# Mutating an antibody Fv against a DUF86 domain-containing protein

The target is a DUF86 domain-containing protein from Ignavibacteria: MSKRDWKILFEDILDSIYKIDNYTKGIDFETFKSNSMLIDAVVRNIEIIGEASSKIPDEIKNNFSEVPWVKLKGIRNRIVHDYFGVDVEIIWKIIEKDLVELKQQIEIALKN

The starting Fv, numbered sequentially along each chain, is: VH: QITLKESGPTLVKPTQTLTLTCTVSGFSLTDSDIHWIRQPPGKALEWLGVINHSGKTDYNAAFMSRLTITKDNSKNQVVLTMNNMDPVDTATYYCARTDIFYIYFDYWGQGTLVTVSS VL: DIQMTQSPSSLSASVGDRVTITCKASQDIEDDLAWYQQKPGKAPKLLIYDTYSRATGVPDRFSGSGYGTDFTFTISSLQPEDIATYFCQQYYTLETTFGQGTKLEIK

Modelled complex:
């Protein structure tokens, strides 16, 4: 995979995080859990993040060890494999915590 | 410190119902998934089922007609009920915890041997 | 369900030896594979998760590799305390399944 190809995958991850941020701006959990269209839009972007992450070679991931690749794999498995169906509480936790960490690390990686 | 401990009868007669309790400490049942896994003597581990953080359950298809997993978050207890026990169900029964996103088991109880015989 | 086949079923080696155990999945499980150590009368202990990653406190001599259906667990330099049964687990599906185990003994 060329340097340009993996940077595109990082940019796809970041673009999806920006969409989730915009969709959930100023929204609390009670509002989020009652809005099925919003939940679906967020879930779709989390799936895009997970799929883009799965395409990044381990060689590249090793160069960016501060990115939480293991956690992203777990998030992808939970969302893509649909173990228990949609769990709104888990999705909200991902938005509040895991995506914030991911965003910071991807932004750092792309600046170099 | 995270711990899990299985308790219940060690001898059960054929056709009887087995009830095992997993008591947990060091974490909340609202933040974890608890699985039941058994190991017949000298054989591979067999996954029985799970109760997730929100109380939803899933069971191994081979055992699902005989299994019920319930929990009481305030008592830190997860209960396995297995109906119609048979001598082939003789095994060490474990409860184990997973991270909320993964189904590999980072903490296990010590296990309890349940013998099914007349 | 996904069947996990380990080989060998038992293995005898000397301290300092490199030990290799394999696990084969009946279908593609990507890298959703863990390795466990189980000593007699004890609960399993997680060693490796996601094929490659060592659990907290697991020595560097334990490693894993593979992708898809064929997986390898390696102890680079066998120690006396490594006497145990080792087994793999797939968690590609919620109905997780385990290998039958490999009993490791010291000569």
């Amino acid at each position: 995979m060329s340097k340009r190809d993996w940077k595109i995958l990082f940019e796809d991850i970041l673009d999806s995080i920006y969409k989730i941020d915009n969709y959930t701006k100023g929204i609390d959990f009670e509002t989020f859990k009652s809005n099925s269209m919003l939940i679906d839009a967020v879930v779709r972007n989390i799936e895009i993040i997970g799929e883009a992450s799965s395409k990044i070679p381990d060689e590249i991931k090793n160069n960016f060890s501060e990115v939480p690749w293991v956690k992203l794999k777990g998030i992808r498995n939970r969302i893509v494999h649909d173990y228990f169906g949609v769990d709104v509480e888990i999705i909200w936790k991902i938005i509040e915590k895991d995506l914030v960490e991911l965003k910071q690390q991807i932004e750092i990686a792309l600046k170099n | 410190q995270i711990t899990l401990k299985e308790s219940g009868p060690t001898l059960v007669k054929p056709t009887q119902t087995l009830t095992l309790t997993c008591t947990v400490s060091g974490f909340s049942l609202t933040d974890s998934d608890i699985h039941w896994i058994r190991q017949p003597p000298g054989k591979a581990l067999e996954w029985l089922g799970v109760i997730n953080h929100s109380g939803k359950t899933d069971y191994n298809a081979a055992f699902m007609s005989r299994l019920t997993i319930t929990k009481d978050n305030s008592k830190n207890q997860v209960v396995l009920t297995m109906n119609n026990m048979d001598p082939v169900d003789t095994a060490t029964y474990y409860c184990a915890r997973t991270d909320i996103f993964y189904i590999y088991f980072d903490y296990w109880g010590q296990g309890t041997l349940v013998t099914v015989s007349s | 369900d996904i069947q996990m086949t380990q080989s060998p079923s038992s293995l005898s080696a000397s301290v300092g030896d490199r030990v290799t155990i394999t696990c084969k999945a009946s279908q593609d499980i990507e890298d959703d594979l863990a390795w466990y150590q189980q000593k007699p009368g004890k609960a399993p202990k997680l060693l490796i998760y996601d094929t490659y990653s060592r659990a907290t406190g697991v020595p560097d001599r334990f490693s894993g590799s593979g992708y898809g259906t064929d997986f390898t667990f390696t102890i680079s330099s066998l120690q006396p305390e490594d006497i145990a049964t080792y087994f793999c687990q797939q968690y590609y599906t919620l109905e997780t399944t385990f290998g039958q185990g490999t009993k490791l003994e010291i000569k």

All structures and binding outcomes here are predictions, with no experimental measurements behind them.

## Heavy-chain Ile103Leu + light-chain Asp32Glu

These conservative mutations sit in CDR-H3 and CDR-L1. The starting Fv cannot be placed reliably on the target, so its contacts are unknown. The mutant is predicted to bind about as strongly as before. Leu103 rests against target Tyr83, and Glu32 hydrogen-bonds to target Asn77 and His81. The starting Fv remains the working design.

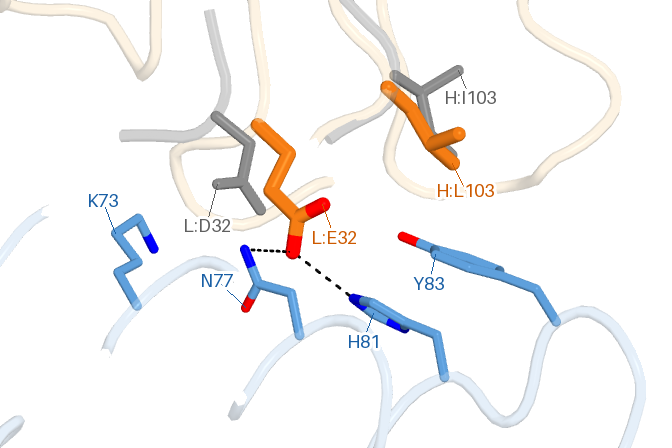
Light-chain Asp32Glu + heavy-chain Ile103Leu, with old side chains in gray, new ones in orange, and target Lys73, Asn77, His81 and Tyr83 in blue. The close-ups each come from a single predicted structure, whose polar contacts are dashed; the text follows the consensus of the predictions, so the two can differ.

## Heavy-chain Thr57Leu + light-chain Leu94Val

This mutant removes a hydroxyl from CDR-H2 and shortens a side chain in CDR-L3. Predicted affinity turns out lower. No dependable structure emerges to explain why, and both mutations are dropped.

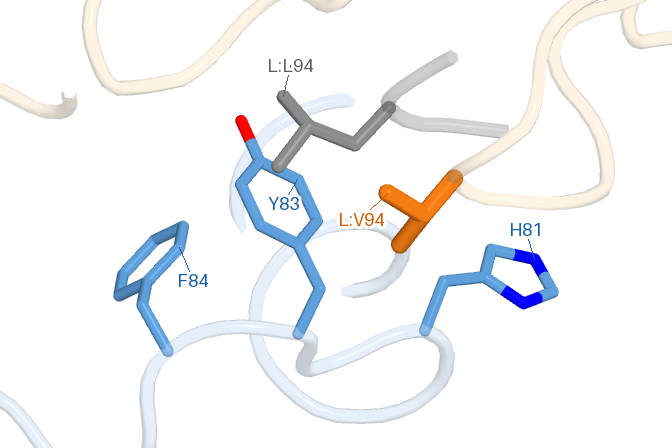
Light-chain Leu94Val with target His81, Tyr83 and Phe84.

## Heavy-chain Lys56Met + Ile100Asn

CDR-H2 gives up a positive charge, and a hydrophobic CDR-H3 residue becomes polar. Modeling suggests that the binder loses affinity. Its placement stays uncertain, leaving the cause open, and neither mutation is kept.

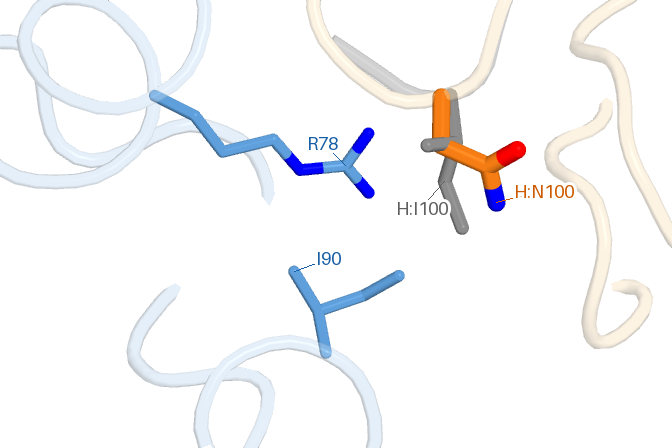
Heavy-chain Ile100Asn with target Arg78 and Ile90.

## Heavy-chain His53Tyr + light-chain Glu30Asp + Asp31Trp + Tyr92Asn

The mutations span CDR-H2, CDR-L1 and CDR-L3. The model suggests that together they loosen binding. Without a trustworthy pose none can be singled out, and the working design stands.

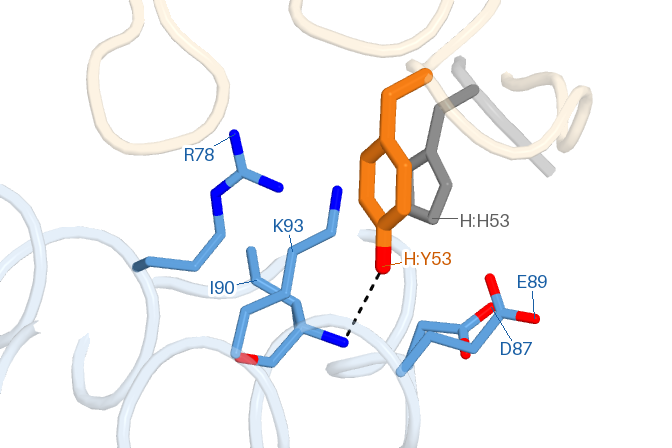
Heavy-chain His53Tyr with target Arg78, Asp87, Glu89, Ile90 and Lys93.

## Heavy-chain His53Asn + Phe101Arg

An amide replaces a ring in CDR-H2, and a charged side chain replaces one in CDR-H3. The computed effect on binding is negative. The complex is again too uncertain to interpret, and the pair is discarded.

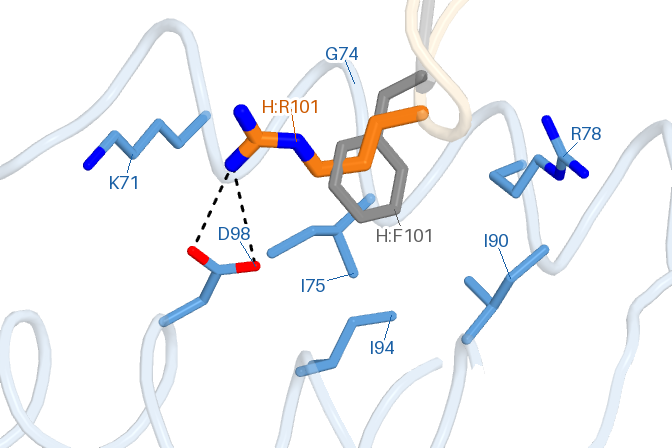
Heavy-chain Phe101Arg with target Gly74, Ile75, Arg78, Ile90 and Ile94.

## Light-chain Thr51Ala + Tyr52Lys

These neighbors lie in CDR-L2, their original contacts unknown. Predicted engagement with the target intensifies, and the mutant becomes the working design. The Fv now takes a well-defined pose, with Lys52 forming a salt bridge to target Asp58. Ala51 has no consistent partner, so the new charge pair is the likelier cause.

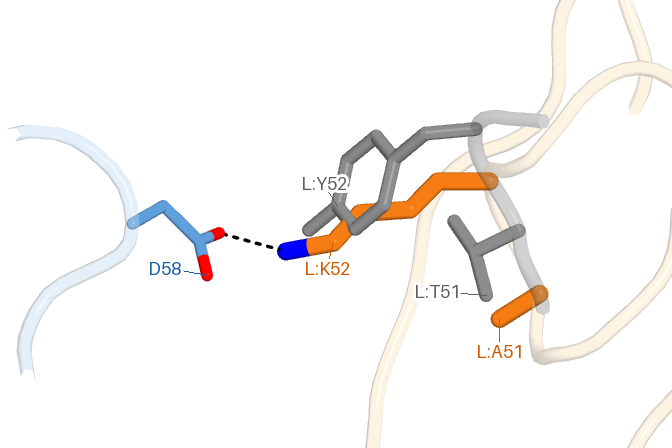
Light-chain Tyr52Lys + Thr51Ala with target Asp58.

## Heavy-chain Ile34Val + Asn52Ser + Asp99Arg + light-chain Leu94Thr

Asn52 in CDR-H2 lies against target Phe84, and Leu94 against target Tyr83 and Phe84. Ile34 (CDR-H1) and Asp99 (CDR-H3) make no lasting contact. The mutant is expected to bind about as strongly as the working design and is not adopted.

Ser52 still meets target Phe84, while Thr94 keeps only target Tyr83. Heavy-chain Ser54 gains a hydrogen bond to target Asp87, but heavy-chain Tyr102 lets go of target Val70 and Gly74, so the changes may cancel.

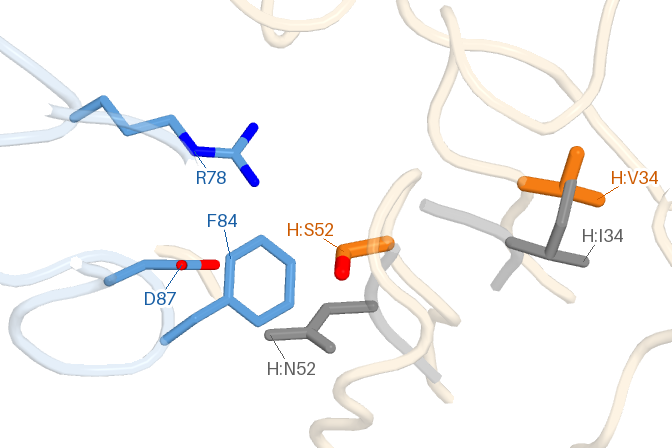
Heavy-chain Asn52Ser + Ile34Val with target Arg78, Phe84 and Asp87.

## Heavy-chain Asp33Arg + Asn52Ser

Asp33 in CDR-H1 forms a salt bridge with target Arg78, and Asn52 touches target Phe84. Predicted affinity turns out far lower, and the mutant is rejected. The Fv no longer settles into a clear pose. Since Asn52Ser was tolerated in the previous mutant, repulsion between Arg33 and target Arg78 is the probable cause.

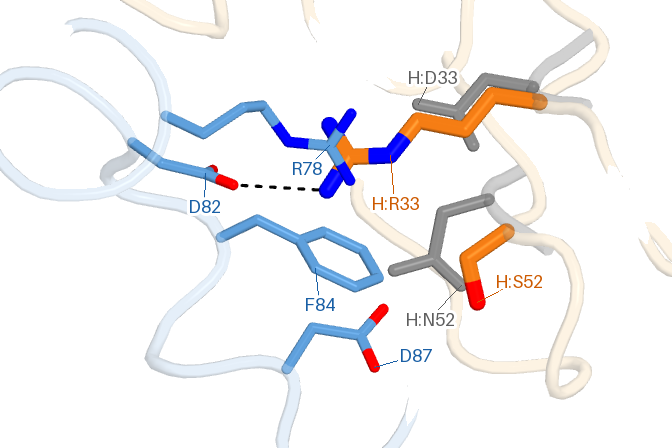
Heavy-chain Asp33Arg + Asn52Ser with target Arg78, Asp82, Phe84 and Asp87.

## Light-chain Asp32Asn

Asp32 makes a salt bridge to target Lys73 and hydrogen bonds to target Asn77 and His81. Modeling suggests that the binder gains affinity, and the mutation is carried forward.

Asn32 retains only the bond to target Asn77, so the contacts do not explain the gain. A neutral amide may ease charge crowding among light-chain Glu30, Asp31 and Asp50, which the earlier glutamate would not have done.

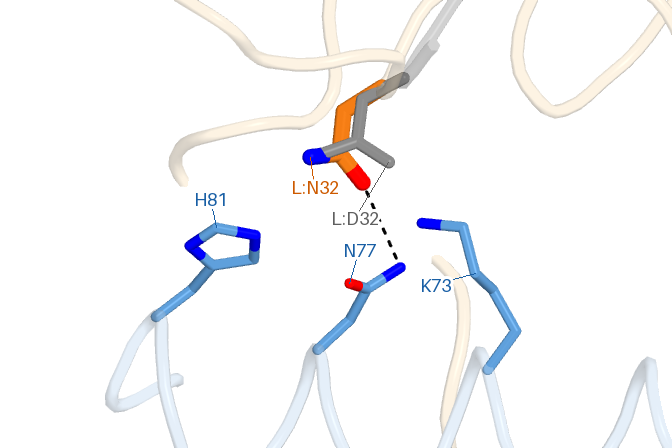
Light-chain Asp32Asn with target Lys73, Asn77 and His81.

## Heavy-chain Phe101Glu + light-chain Leu94Tyr

Phe101 nestles among target Gly74, Ile75, Arg78, Ile90 and Ile94, while Leu94 touches target Phe84. The model suggests that the pair greatly loosens binding, and it is dropped. No reliable pose remains. Burying a carboxylate in that largely hydrophobic patch is probably costly, though the bulkier Tyr94 may contribute.

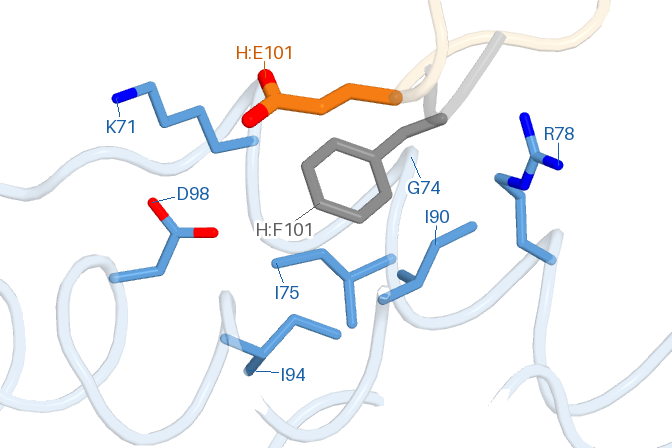
Heavy-chain Phe101Glu with target Gly74, Ile75, Arg78, Ile90 and Ile94.

## Heavy-chain Asp33Glu + Asp58Lys + Tyr104Trp + light-chain Leu94Gly

In the current working design, Asp33 has no stable partner. Heavy-chain Asp58 (CDR-H2) grazes target Phe84, Tyr104 (CDR-H3) grazes target Val70, and Leu94 rests on target Phe84. The computed effect on binding is positive, and all four mutations are kept.

Glu33 forms a salt bridge with target Arg78, plausibly thanks to its longer reach. Lys58 hydrogen-bonds to the backbone of target Tyr83 and lies along target Phe84, while Trp104 sits against target Val70. These gains apparently outweigh the losses: Gly94 only brushes target Tyr83, and heavy-chain Tyr102 loses its hydrogen bond to target Val70 and its contact with target Gly74.

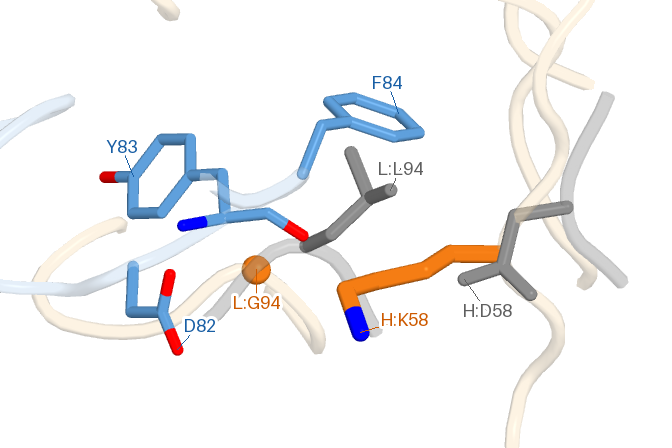
Heavy-chain Asp58Lys + light-chain Leu94Gly with target Asp82, Tyr83 and Phe84.

## Heavy-chain Asn52Trp + Ser54Tyr

In CDR-H2, Asn52 contacts target Phe84, and Ser54 skims target Asp87 and Glu89. The mutant is predicted to bind about as strongly as before, so the working design stays.

Tyr54 hydrogen-bonds to target Asp87 and leans on target Glu89 and Ile90. This may be offset because Trp52 makes only glancing contacts and the backbone of light-chain Tyr91 loses a hydrogen bond to target Tyr83.

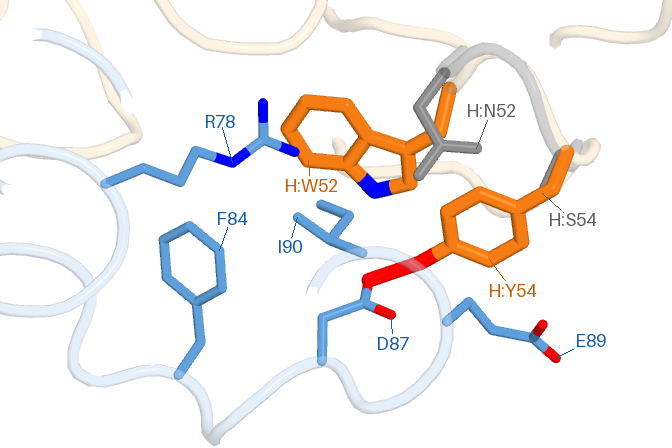
Heavy-chain Ser54Tyr + Asn52Trp, with the old binder overlaid on the new pose, beside target Arg78, Phe84, Asp87, Glu89 and Ile90.

## Heavy-chain Asp31Gln + light-chain Asp50Tyr

Asp31 in CDR-H1 forms a salt bridge with target Lys93, and Asp50 in CDR-L2 touches target Lys73. Computed affinity turns out essentially unchanged, and neither mutation is kept.

Tyr50 stays against target Lys73 and adds a hydrogen bond to target Asn77. That perhaps compensates as Gln31 disengages and both heavy-chain Trp104 and light-chain Tyr49 leave target Val70.

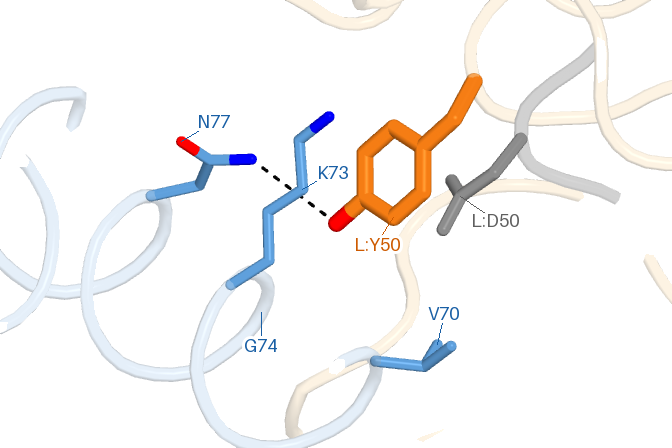
Light-chain Asp50Tyr with target Val70, Lys73, Gly74 and Asn77.

## Heavy-chain Lys56Glu + Ile103Pro

Lys56 lies against target Phe84, and Ile103 against target Tyr83. Modeling suggests a gain in affinity, and both mutations enter the working design.

The local contacts do not account for it: Glu56 still touches target Phe84 but sits near the like charge of target Asp87, and Pro103 has no regular partner. Proline may instead stiffen CDR-H3 and adjust the fit. Elsewhere, heavy-chain Phe101 gains contact with target Arg78, and target Lys73 gains a hydrogen bond from light-chain Asn32 and a salt bridge from light-chain Asp50.

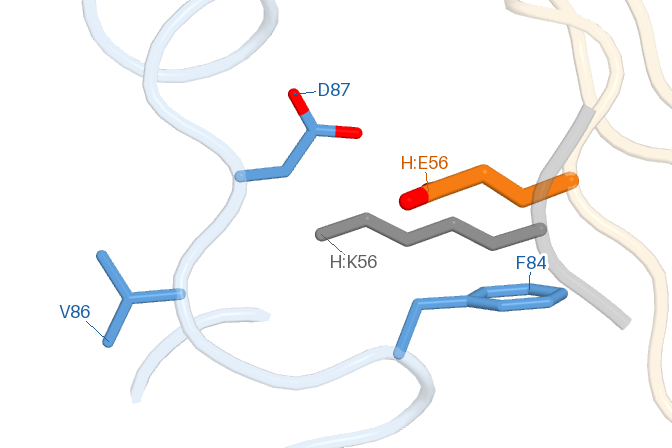
Heavy-chain Lys56Glu with target Phe84, Val86 and Asp87.

## Heavy-chain Glu33Leu + light-chain Lys52Ser + Thr93Ile + Gly94Leu

Glu33 and Lys52 form salt bridges with target Arg78 and Asp58, respectively. Thr93 and Gly94 in CDR-L3 just reach target Tyr83. The modeled complex suggests much looser binding, and the mutant is rejected. Both salt bridges vanish, which probably costs far more than Leu94 recovers against target Tyr83 and Phe84.

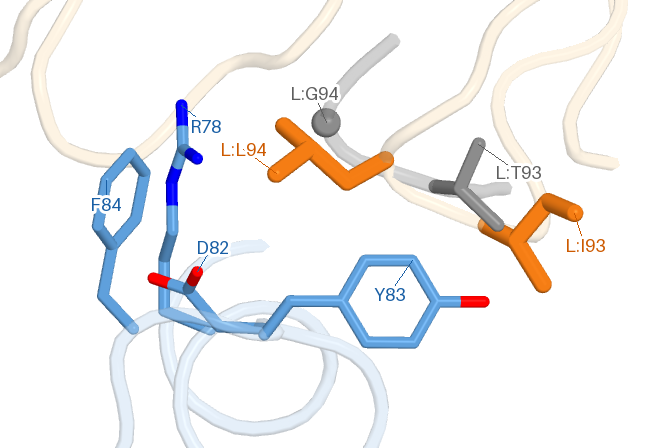
Light-chain Gly94Leu + Thr93Ile with target Arg78, Asp82, Tyr83 and Phe84.

## Heavy-chain His53Leu + light-chain Glu30Tyr

His53 rests on target Ile90, and Glu30 forms a salt bridge with target Arg76. The predicted effect on binding is negative, and the pair is dropped. Leu53 preserves its contact and heavy-chain Ser54 gains a hydrogen bond to target Asp87, but Tyr30 finds no steady partner. The missing salt bridge is the likelier explanation.

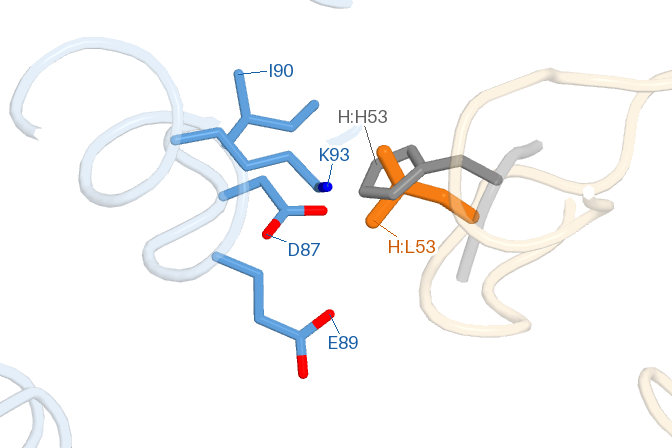
Heavy-chain His53Leu with target Asp87, Glu89, Ile90 and Lys93.

## Heavy-chain Asn52Tyr + light-chain Tyr92Leu

Asn52 touches target Phe84, and Tyr92 touches target His81. Modeled engagement with the target intensifies, and this mutant becomes the working design.

Leu92 stays on target His81. Tyr52 spreads across target Arg78, Phe84 and Gly85 and hydrogen-bonds to target Asp82. Heavy-chain His53 and Ser54 now bond to the backbone of target Gly85, and heavy-chain Glu56 no longer crowds target Asp87. Tyrosine may suit position 52 by combining a ring with a far-reaching hydroxyl, which neither serine nor tryptophan offers.

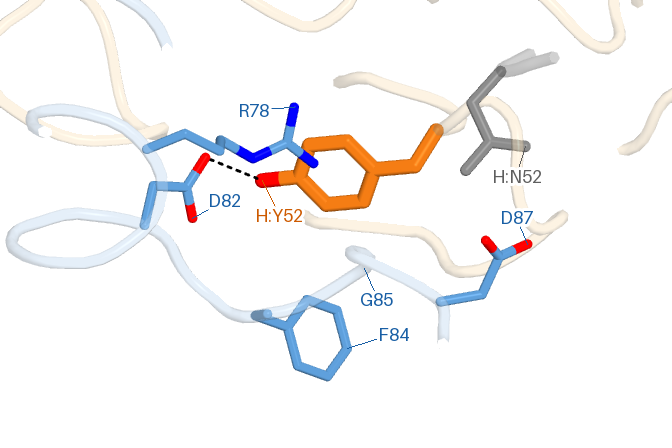
Heavy-chain Asn52Tyr with target Arg78, Asp82, Phe84, Gly85 and Asp87.

## Heavy-chain Ile34Val + light-chain Leu92Tyr

Ile34 has no persistent target contact, while Leu92 lies on target His81. The mutant is predicted to bind more weakly and is not kept.

Tyr92 still meets target His81, but heavy-chain His53 and Ser54 lose their bonds to target Gly85, and heavy-chain Glu56 leaves target Phe84. The effect seems indirect, and either mutation could be shifting how CDR-H2 meets the target.

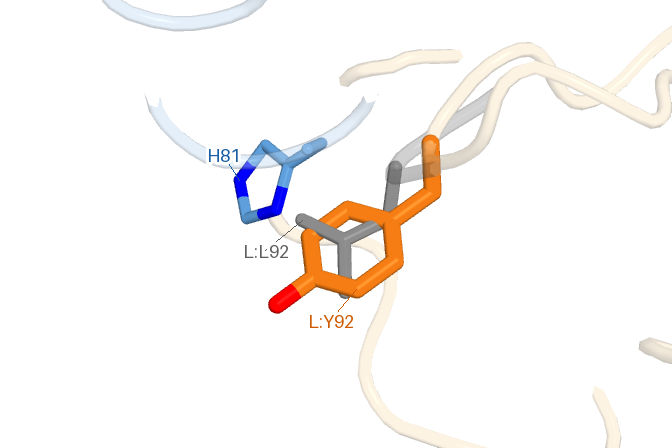
Light-chain Leu92Tyr with target His81.

## The final design

The best design overall is the one reached with heavy-chain Asn52Tyr + light-chain Tyr92Leu: VH: QITLKESGPTLVKPTQTLTLTCTVSGFSLTDSEIHWIRQPPGKALEWLGVIYHSGETKYNAAFMSRLTITKDNSKNQVVLTMNNMDPVDTATYYCARTDIFYPWFDYWGQGTLVTVSS VL: DIQMTQSPSSLSASVGDRVTITCKASQDIEDNLAWYQQKPGKAPKLLIYDAKSRATGVPDRFSGSGYGTDFTFTISSLQPEDIATYFCQQYLTGETTFGQGTKLEIK

It carries heavy-chain Asp33Glu + Asn52Tyr + Lys56Glu + Asp58Lys + Ile103Pro + Tyr104Trp and light-chain Asp32Asn + Thr51Ala + Tyr52Lys + Tyr92Leu + Leu94Gly. Its interface is modeled with confidence, and its predicted binding is far stronger than that of the starting Fv.

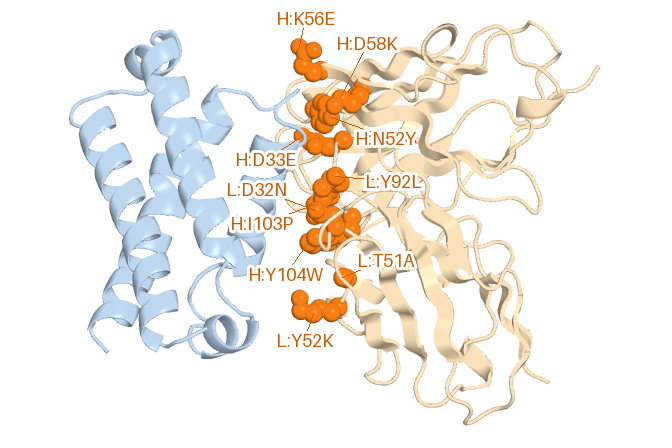
The final complex, with the target in pale blue, the binder in pale orange, and side chains that differ from the start as orange spheres.

## What this target wants from a binder

The predictions favor complementary charges along the target's helices. Acidic side chains suit heavy-chain 33, facing target Arg78, light-chain 30, facing target Arg76, and light-chain 31 and 50, facing target Lys73, although tyrosine appears tolerated at 50. Lysine suits light-chain 52, opposite target Asp58. Light-chain 32 does better with a neutral amide, which bonds to target Lys73 and Asn77, and this is the only preference isolated by a single mutation.

They also favor nonpolar cover for the patch around target Ile75, Ile90 and Ile94, supplied by heavy-chain Phe101 with Ile100 alongside. Heavy-chain Tyr102 covers target Val70 and Lys71, and light-chain Leu92 meets target His81. CDR-H2 holds the target loop from Asp82 to Asp87 through the ring and hydroxyl of Tyr52, hydrogen bonds from His53 and Ser54, packing by Glu56, and a salt bridge from Lys58 to target Asp82.

The changes to avoid, each seen alongside other mutations, are a charge at heavy-chain 101, a basic or hydrophobic residue at heavy-chain 33, and removal of the salt bridges at light-chain 30 and 52. Extra aromatic bulk or added contacts do not reliably improve predicted binding when other contacts are lost in exchange.